The target is an HDOD domain-containing protein from Piscirickettsiaceae.

Target sequence: MLAAALKNIFNTREVLEIIEHSKDVAFCCAELSEYVDGVSRDEAYLIGLFHNGGALLLATKEPETYPKFFSLTNSSPISGVHKEIEKYGTSHMDIGILLGQRWKLPVEMLNVIMHHHTERNDMGQEKIRGMMAMVKISNMIVNEISLGSYITEEAKSYLKNAQQELLLDPETINQIRRILISSL

Starting binder: SNIREAKFAIFLALIKLEVEGGEENEEYKKIIKQLQKLQKSKNPTLEDVKEIISQSEELSEFYKEIFKNQ

Every structure and binding outcome here comes from computation, and none has been measured.

Q: What happens when the starting binder takes Arg4 to Leu, Phe8 to Leu, Tyr63 to Gln and Ile66 to Val?

A: The variant is a poorer predicted binder, so the start remains the reference. Leu4 still meets target Tyr45, but Leu8 loses target Ile19 and Leu49. Gln63 lets go of target Ile9, and Val66 moves onto it from target Leu2 and Ala5. Less nonpolar contact may explain the drop, though no one replacement can be blamed.

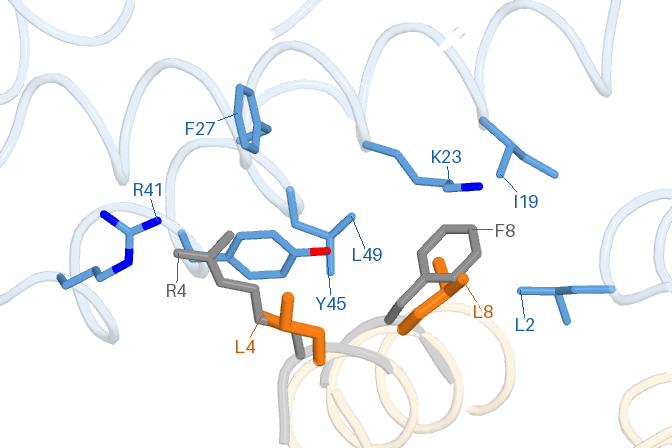
Phe8 to Leu and Arg4 to Leu near target Ile19, Lys23 and Tyr45, with old side chains gray, new ones orange and target residues blue. These views use one predicted model apiece and draw its polar contacts as dashes; some don't hold up in repeat predictions, and the text doesn't count them.

Q: What does Lys7 to Tyr do in the binder's first helix?

A: It makes a far better predicted binder and becomes the reference. Lys7 lay against target Tyr45, whereas Tyr7 meets target Leu46, a greasy surface that plausibly suits a ring. The binder also resettles, bringing its Ile3 and Arg4 to target Asp42 while its Glu18 leaves target Trp103, so the gain may extend beyond the ring itself.

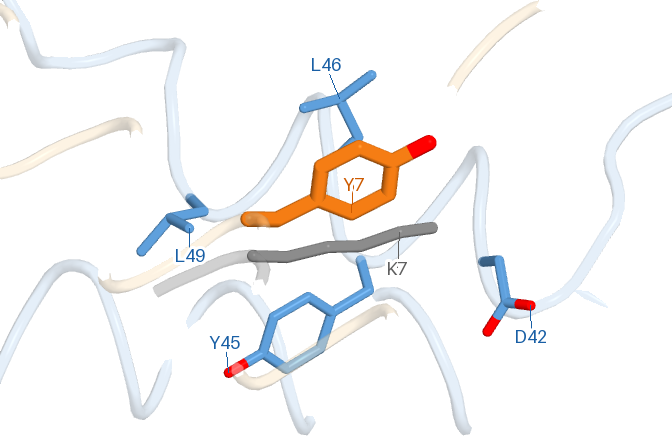
Lys7 to Tyr beside target Asp42, Tyr45 and Leu46.

Q: How does binder Phe11 to Val fare?

A: It ranks far worse and is dropped. Phe11 spans target Leu49, Phe50, Gly53 and Leu56, while Val reaches only the first two. Glycine has no side chain, so target Gly53 probably leaves a hollow that a large ring can cover.

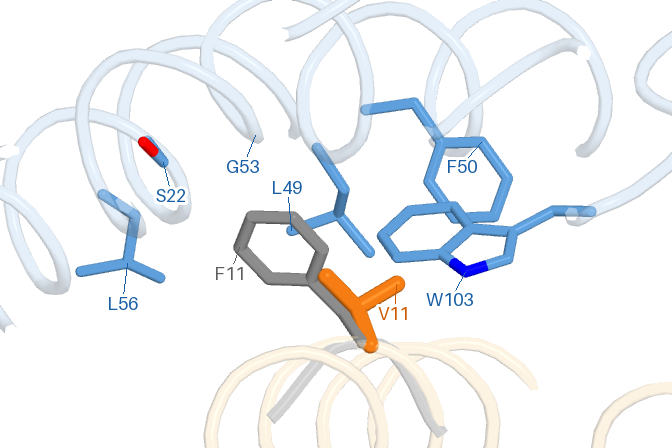
Phe11 to Val among target Leu49, Phe50, Gly53 and Leu56.

Q: And Ile32 to Val, in the binder's second helix?

A: The ranking hardly moves, and the reference stays. Val32 keeps the contact with target Trp103 and adds target Lys104, suggesting that isoleucine's extra carbon is dispensable.

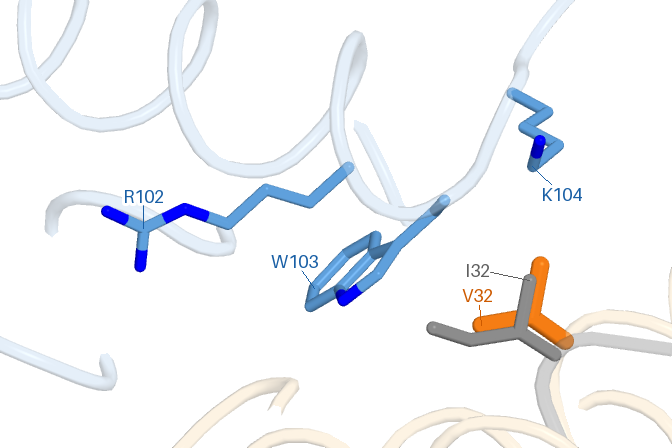
Ile32 to Val next to target Trp103 and Lys104.

Q: What comes of binder Arg4 to Gln?

A: The model finds it about as likely to bind, and Arg stays. Arg4 forms a salt bridge with target Asp42 but sits near the like charge of target Arg41. Neutral Gln hydrogen-bonds to Asp42 and still touches target Tyr45, so the lost attraction and lost repulsion may cancel.

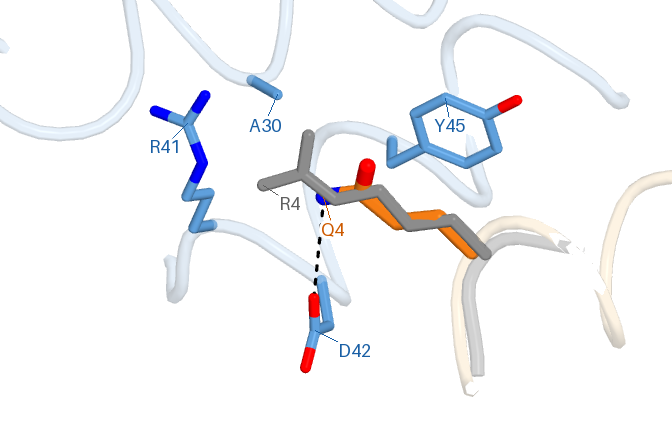
Arg4 to Gln near target Arg41, Asp42 and Tyr45.

Q: What if the binder combines Leu12 to Val, Leu14 to Asp, Leu35 to His and Gln36 to Arg?

A: It ranks about level, leaving the reference in place. The binder shifts, and Val12 gives up target Leu6, Phe10 and Ile19, only grazing target Leu56. His35 trades target Phe50 for Trp103, and Arg36 loses target Lys104. Asp14 gains a salt bridge to target Arg102 and a hydrogen bond to Trp103, which may offset those losses.

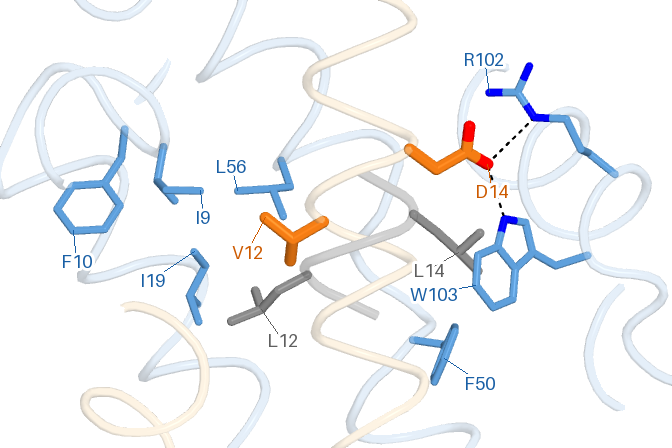
Leu12 to Val and Leu14 to Asp with target Phe10, Ile19, Arg102 and Trp103.

Q: How about Tyr7 to Arg, Phe8 to Tyr, Leu12 to Ala and Phe62 to Leu in the binder?

A: This variant is less likely to bind, by the model, and is set aside. Arg7 exchanges target Leu46 for a salt bridge with Asp42. Tyr8 keeps its neighbors and adds target Leu6 and a hydrogen bond to target Glu20. Ala12 retains only target Phe10, and Leu62 moves from target Leu6 to Ile9. Losing Tyr7 is a reasonable suspect, given its earlier effect, but is not isolated here.

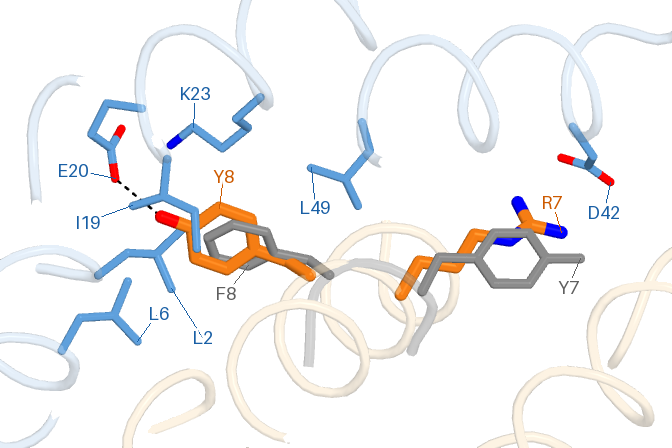
Phe8 to Tyr and Tyr7 to Arg near target Ile19, Glu20, Lys23 and Asp42.

Q: Where do binder Arg4 to Glu, Lys16 to Tyr, Glu20 to Lys and Gln39 to Met lead?

A: Predicted binding is essentially unchanged, as is the reference. Glu4 pairs with target Arg41 instead of Asp42, so either charge finds a partner here. Tyr16 stays on target Ile9, while Lys20 leaves it. Met39 extends from target Leu46 to Phe50 and Leu105, without a net benefit for the group.

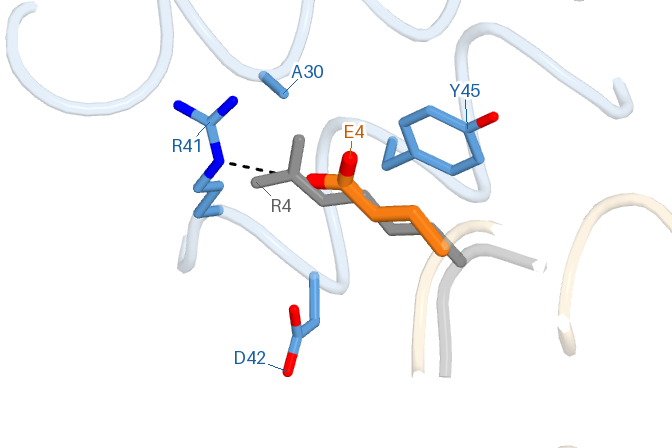
Arg4 to Glu beside target Arg41, Asp42 and Tyr45.

Q: What is the effect of binder Glu18 to Asp?

A: It ranks much the same, and Glu is kept. The shorter acid loses target Leu57 and Leu99 but holds the salt bridge to target Arg102. Charge therefore seems to matter more than reach.

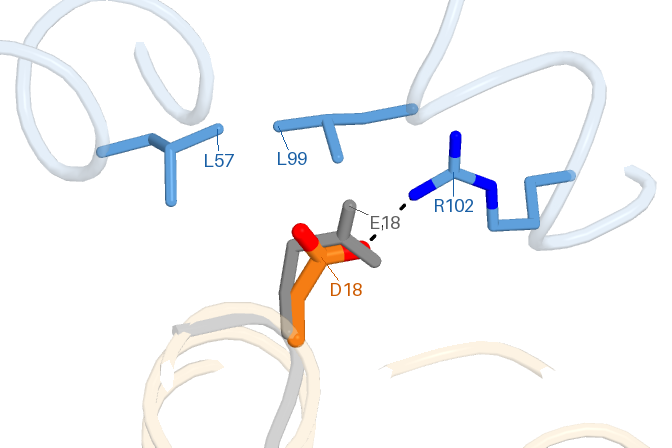
Glu18 to Asp with target Leu57, Leu99 and Arg102.

Q: What do Ile3 to Val, Arg4 to Gln, Ile32 to Val and Leu46 to Asp do together in the binder?

A: They yield a better predicted binder, and all four enter the reference. Val3 stays on target Asp42, Gln4 keeps only target Tyr45, and Val32 touches target Trp103 and Lys104. Binder position 46 has no lasting target contact with either residue. Elsewhere, binder Tyr7 adds Asp42 and Tyr45, and binder Phe11 adds Trp103. Gln4 and Val32 each brought some of these contacts alone without ranking better, so the contacts do not settle the cause.

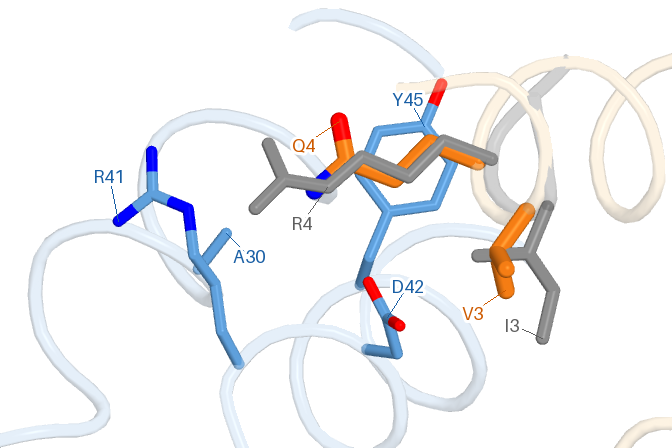
Arg4 to Gln and Ile3 to Val near target Arg41, Asp42 and Tyr45.

Q: How does the binder respond to Leu14 to Arg, Lys16 to Arg, Glu18 to Leu and Leu35 to Ala?

A: It is far less likely to bind, by the model, and the replacements are discarded. Arg14 and Arg16 keep target Trp103 and Ile9 respectively. Leu18 still touches target Leu57 but loses Leu99 and the Arg102 salt bridge, and Ala35 no longer reaches target Phe50. Binder Tyr28 and Val32 also come off Trp103. Removing an acid while adding positive charge near Arg102 could be costly, though the replacements cannot be separated.

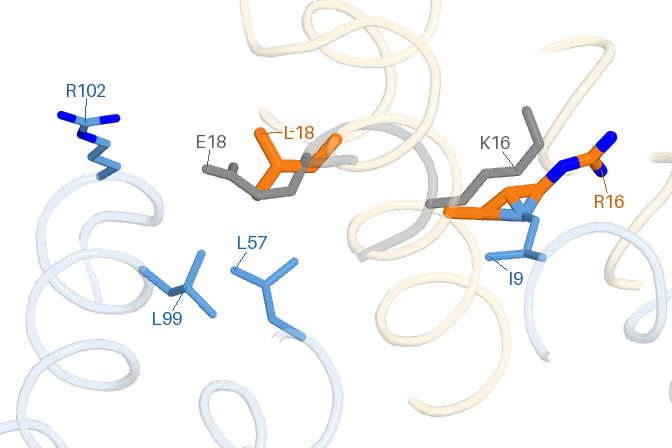
Glu18 to Leu and Lys16 to Arg with target Ile9, Leu57 and Arg102.

Q: What follows from binder Phe11 to Ile, Tyr28 to Lys, Leu35 to Ile and Glu65 to Val?

A: The variant ranks worse, so the reference holds. Ile11 gains target Leu46 but, like Val before it, misses Gly53 and Leu56. Lys28 gives up tyrosine's packing and hydrogen bond with target Trp103 and puts a positive charge near target Arg102. Ile35 loses target Phe50 and only skims other residues, while Val65 keeps target Ala5 but not Ala3. Both lost rings plausibly contribute.

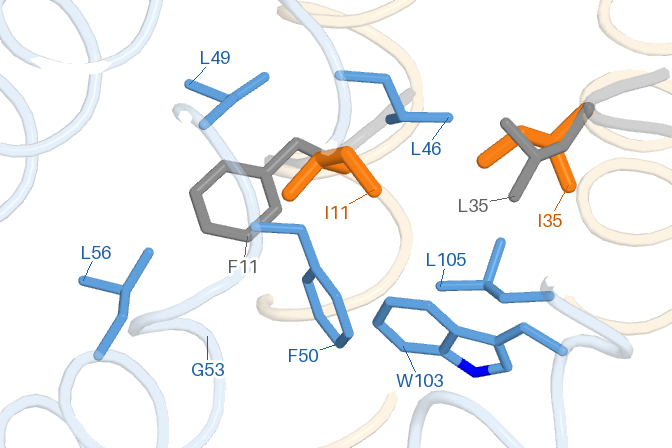
Phe11 to Ile and Leu35 to Ile among target Leu46, Phe50, Gly53, Leu56 and Trp103.

Q: What does binder Phe8 to Leu do on its own?

A: It is a comparable predicted binder, and Phe stays. Leu8 keeps target Lys23 and Leu49 while losing Leu2 and Ile19. In this reference, at least, the ring appears much less important than that of binder Phe11.

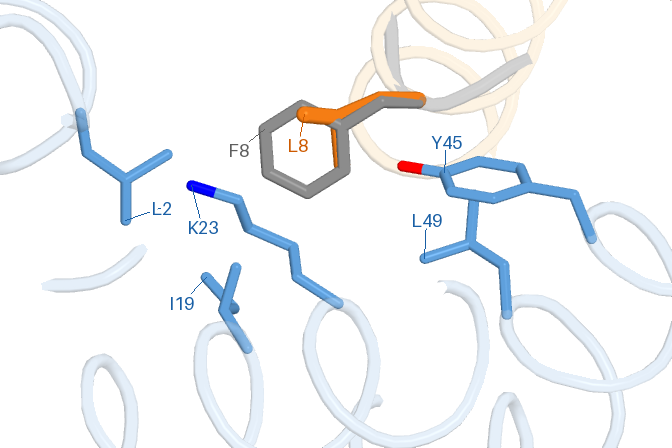
Phe8 to Leu near target Leu2, Ile19, Lys23 and Leu49.

Q: And Ile66 to Leu, in the binder's fourth helix?

A: No real difference in rank emerges, and Ile is retained. Both side chains rest against target Leu6, as suits two nonpolar residues of equal size.

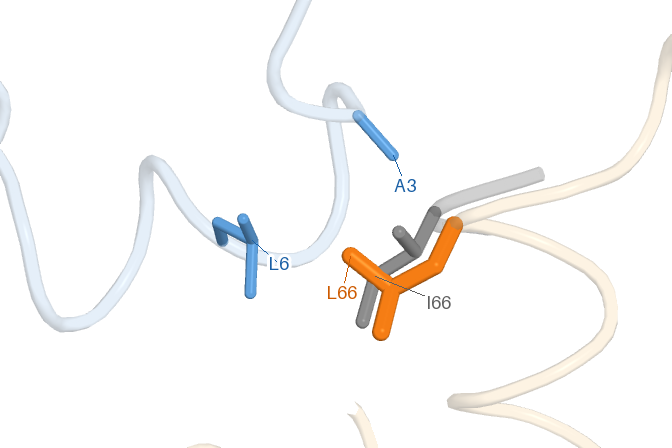
Ile66 to Leu beside target Ala3 and Leu6.

Q: What if Ile66 to Leu comes with binder Glu23 to Gln, Lys42 to Glu and Lys68 to Pro?

A: The model rates binding as about equally likely, and none is adopted. Gln23 lies against target Arg102 as Glu did, and Leu66 keeps target Leu6. Binder positions 42 and 68 stay clear of the target, which fits the flat result.

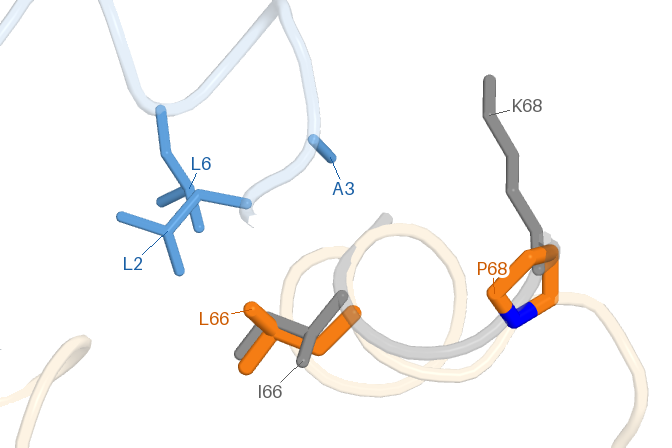
Ile66 to Leu and Lys68 to Pro with target Leu2, Ala3 and Leu6.

Q: How does binder Lys68 to Pro fare alone?

A: It ranks alongside the reference, which is kept. Neither residue makes consistent target contact. Proline disrupts helices, but so near the chain's end there is probably little to disturb.

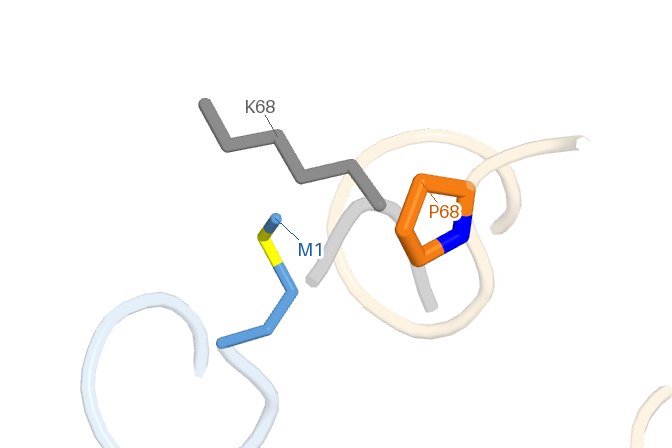
Lys68 to Pro with target Met1.

The best design overall carries Ile3 to Val, Arg4 to Gln, Lys7 to Tyr, Ile32 to Val and Leu46 to Asp. It is a far better predicted binder than the start, with a confidently modelled interface.

Final binder: SNVQEAYFAIFLALIKLEVEGGEENEEYKKIVKQLQKLQKSKNPTDEDVKEIISQSEELSEFYKEIFKNQ

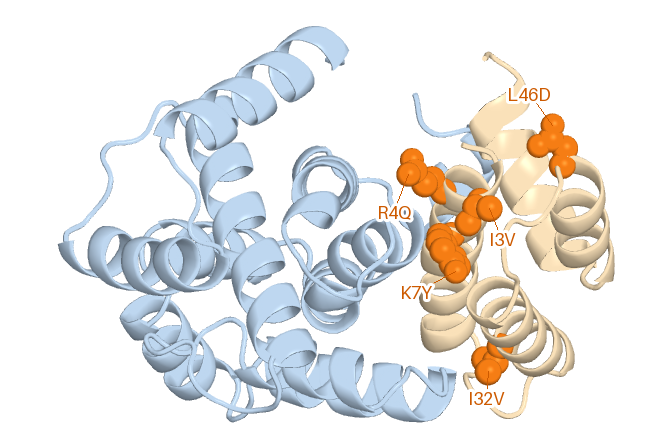
The final complex, with the target pale blue, the binder pale orange and side chains that differ from the start as orange spheres.

For this target, the predictions favor a binder helix that lays aromatic rings along a largely nonpolar surface. The clearest cases are Tyr7, against target Asp42, Tyr45 and Leu46, and Phe11, across target Leu49, Phe50, Gly53, Leu56 and Trp103. Binder Leu12 and Ile15 extend that cover to target Phe10, though neither is tested alone. Evidence from grouped replacements also supports an acid at binder position 18, either Glu or Asp, facing target Arg102, and Tyr28 against target Trp103.

Other binder positions look more forgiving: 4 accepts Arg, Gln or Glu, while 8, 32 and 66 tolerate the modest nonpolar swaps tried singly. The main things to avoid are a smaller, branched side chain at binder position 11 and a positive residue in place of Tyr7. Less certainly, the predictions also discourage removing the acid or adding positive charge opposite target Arg102.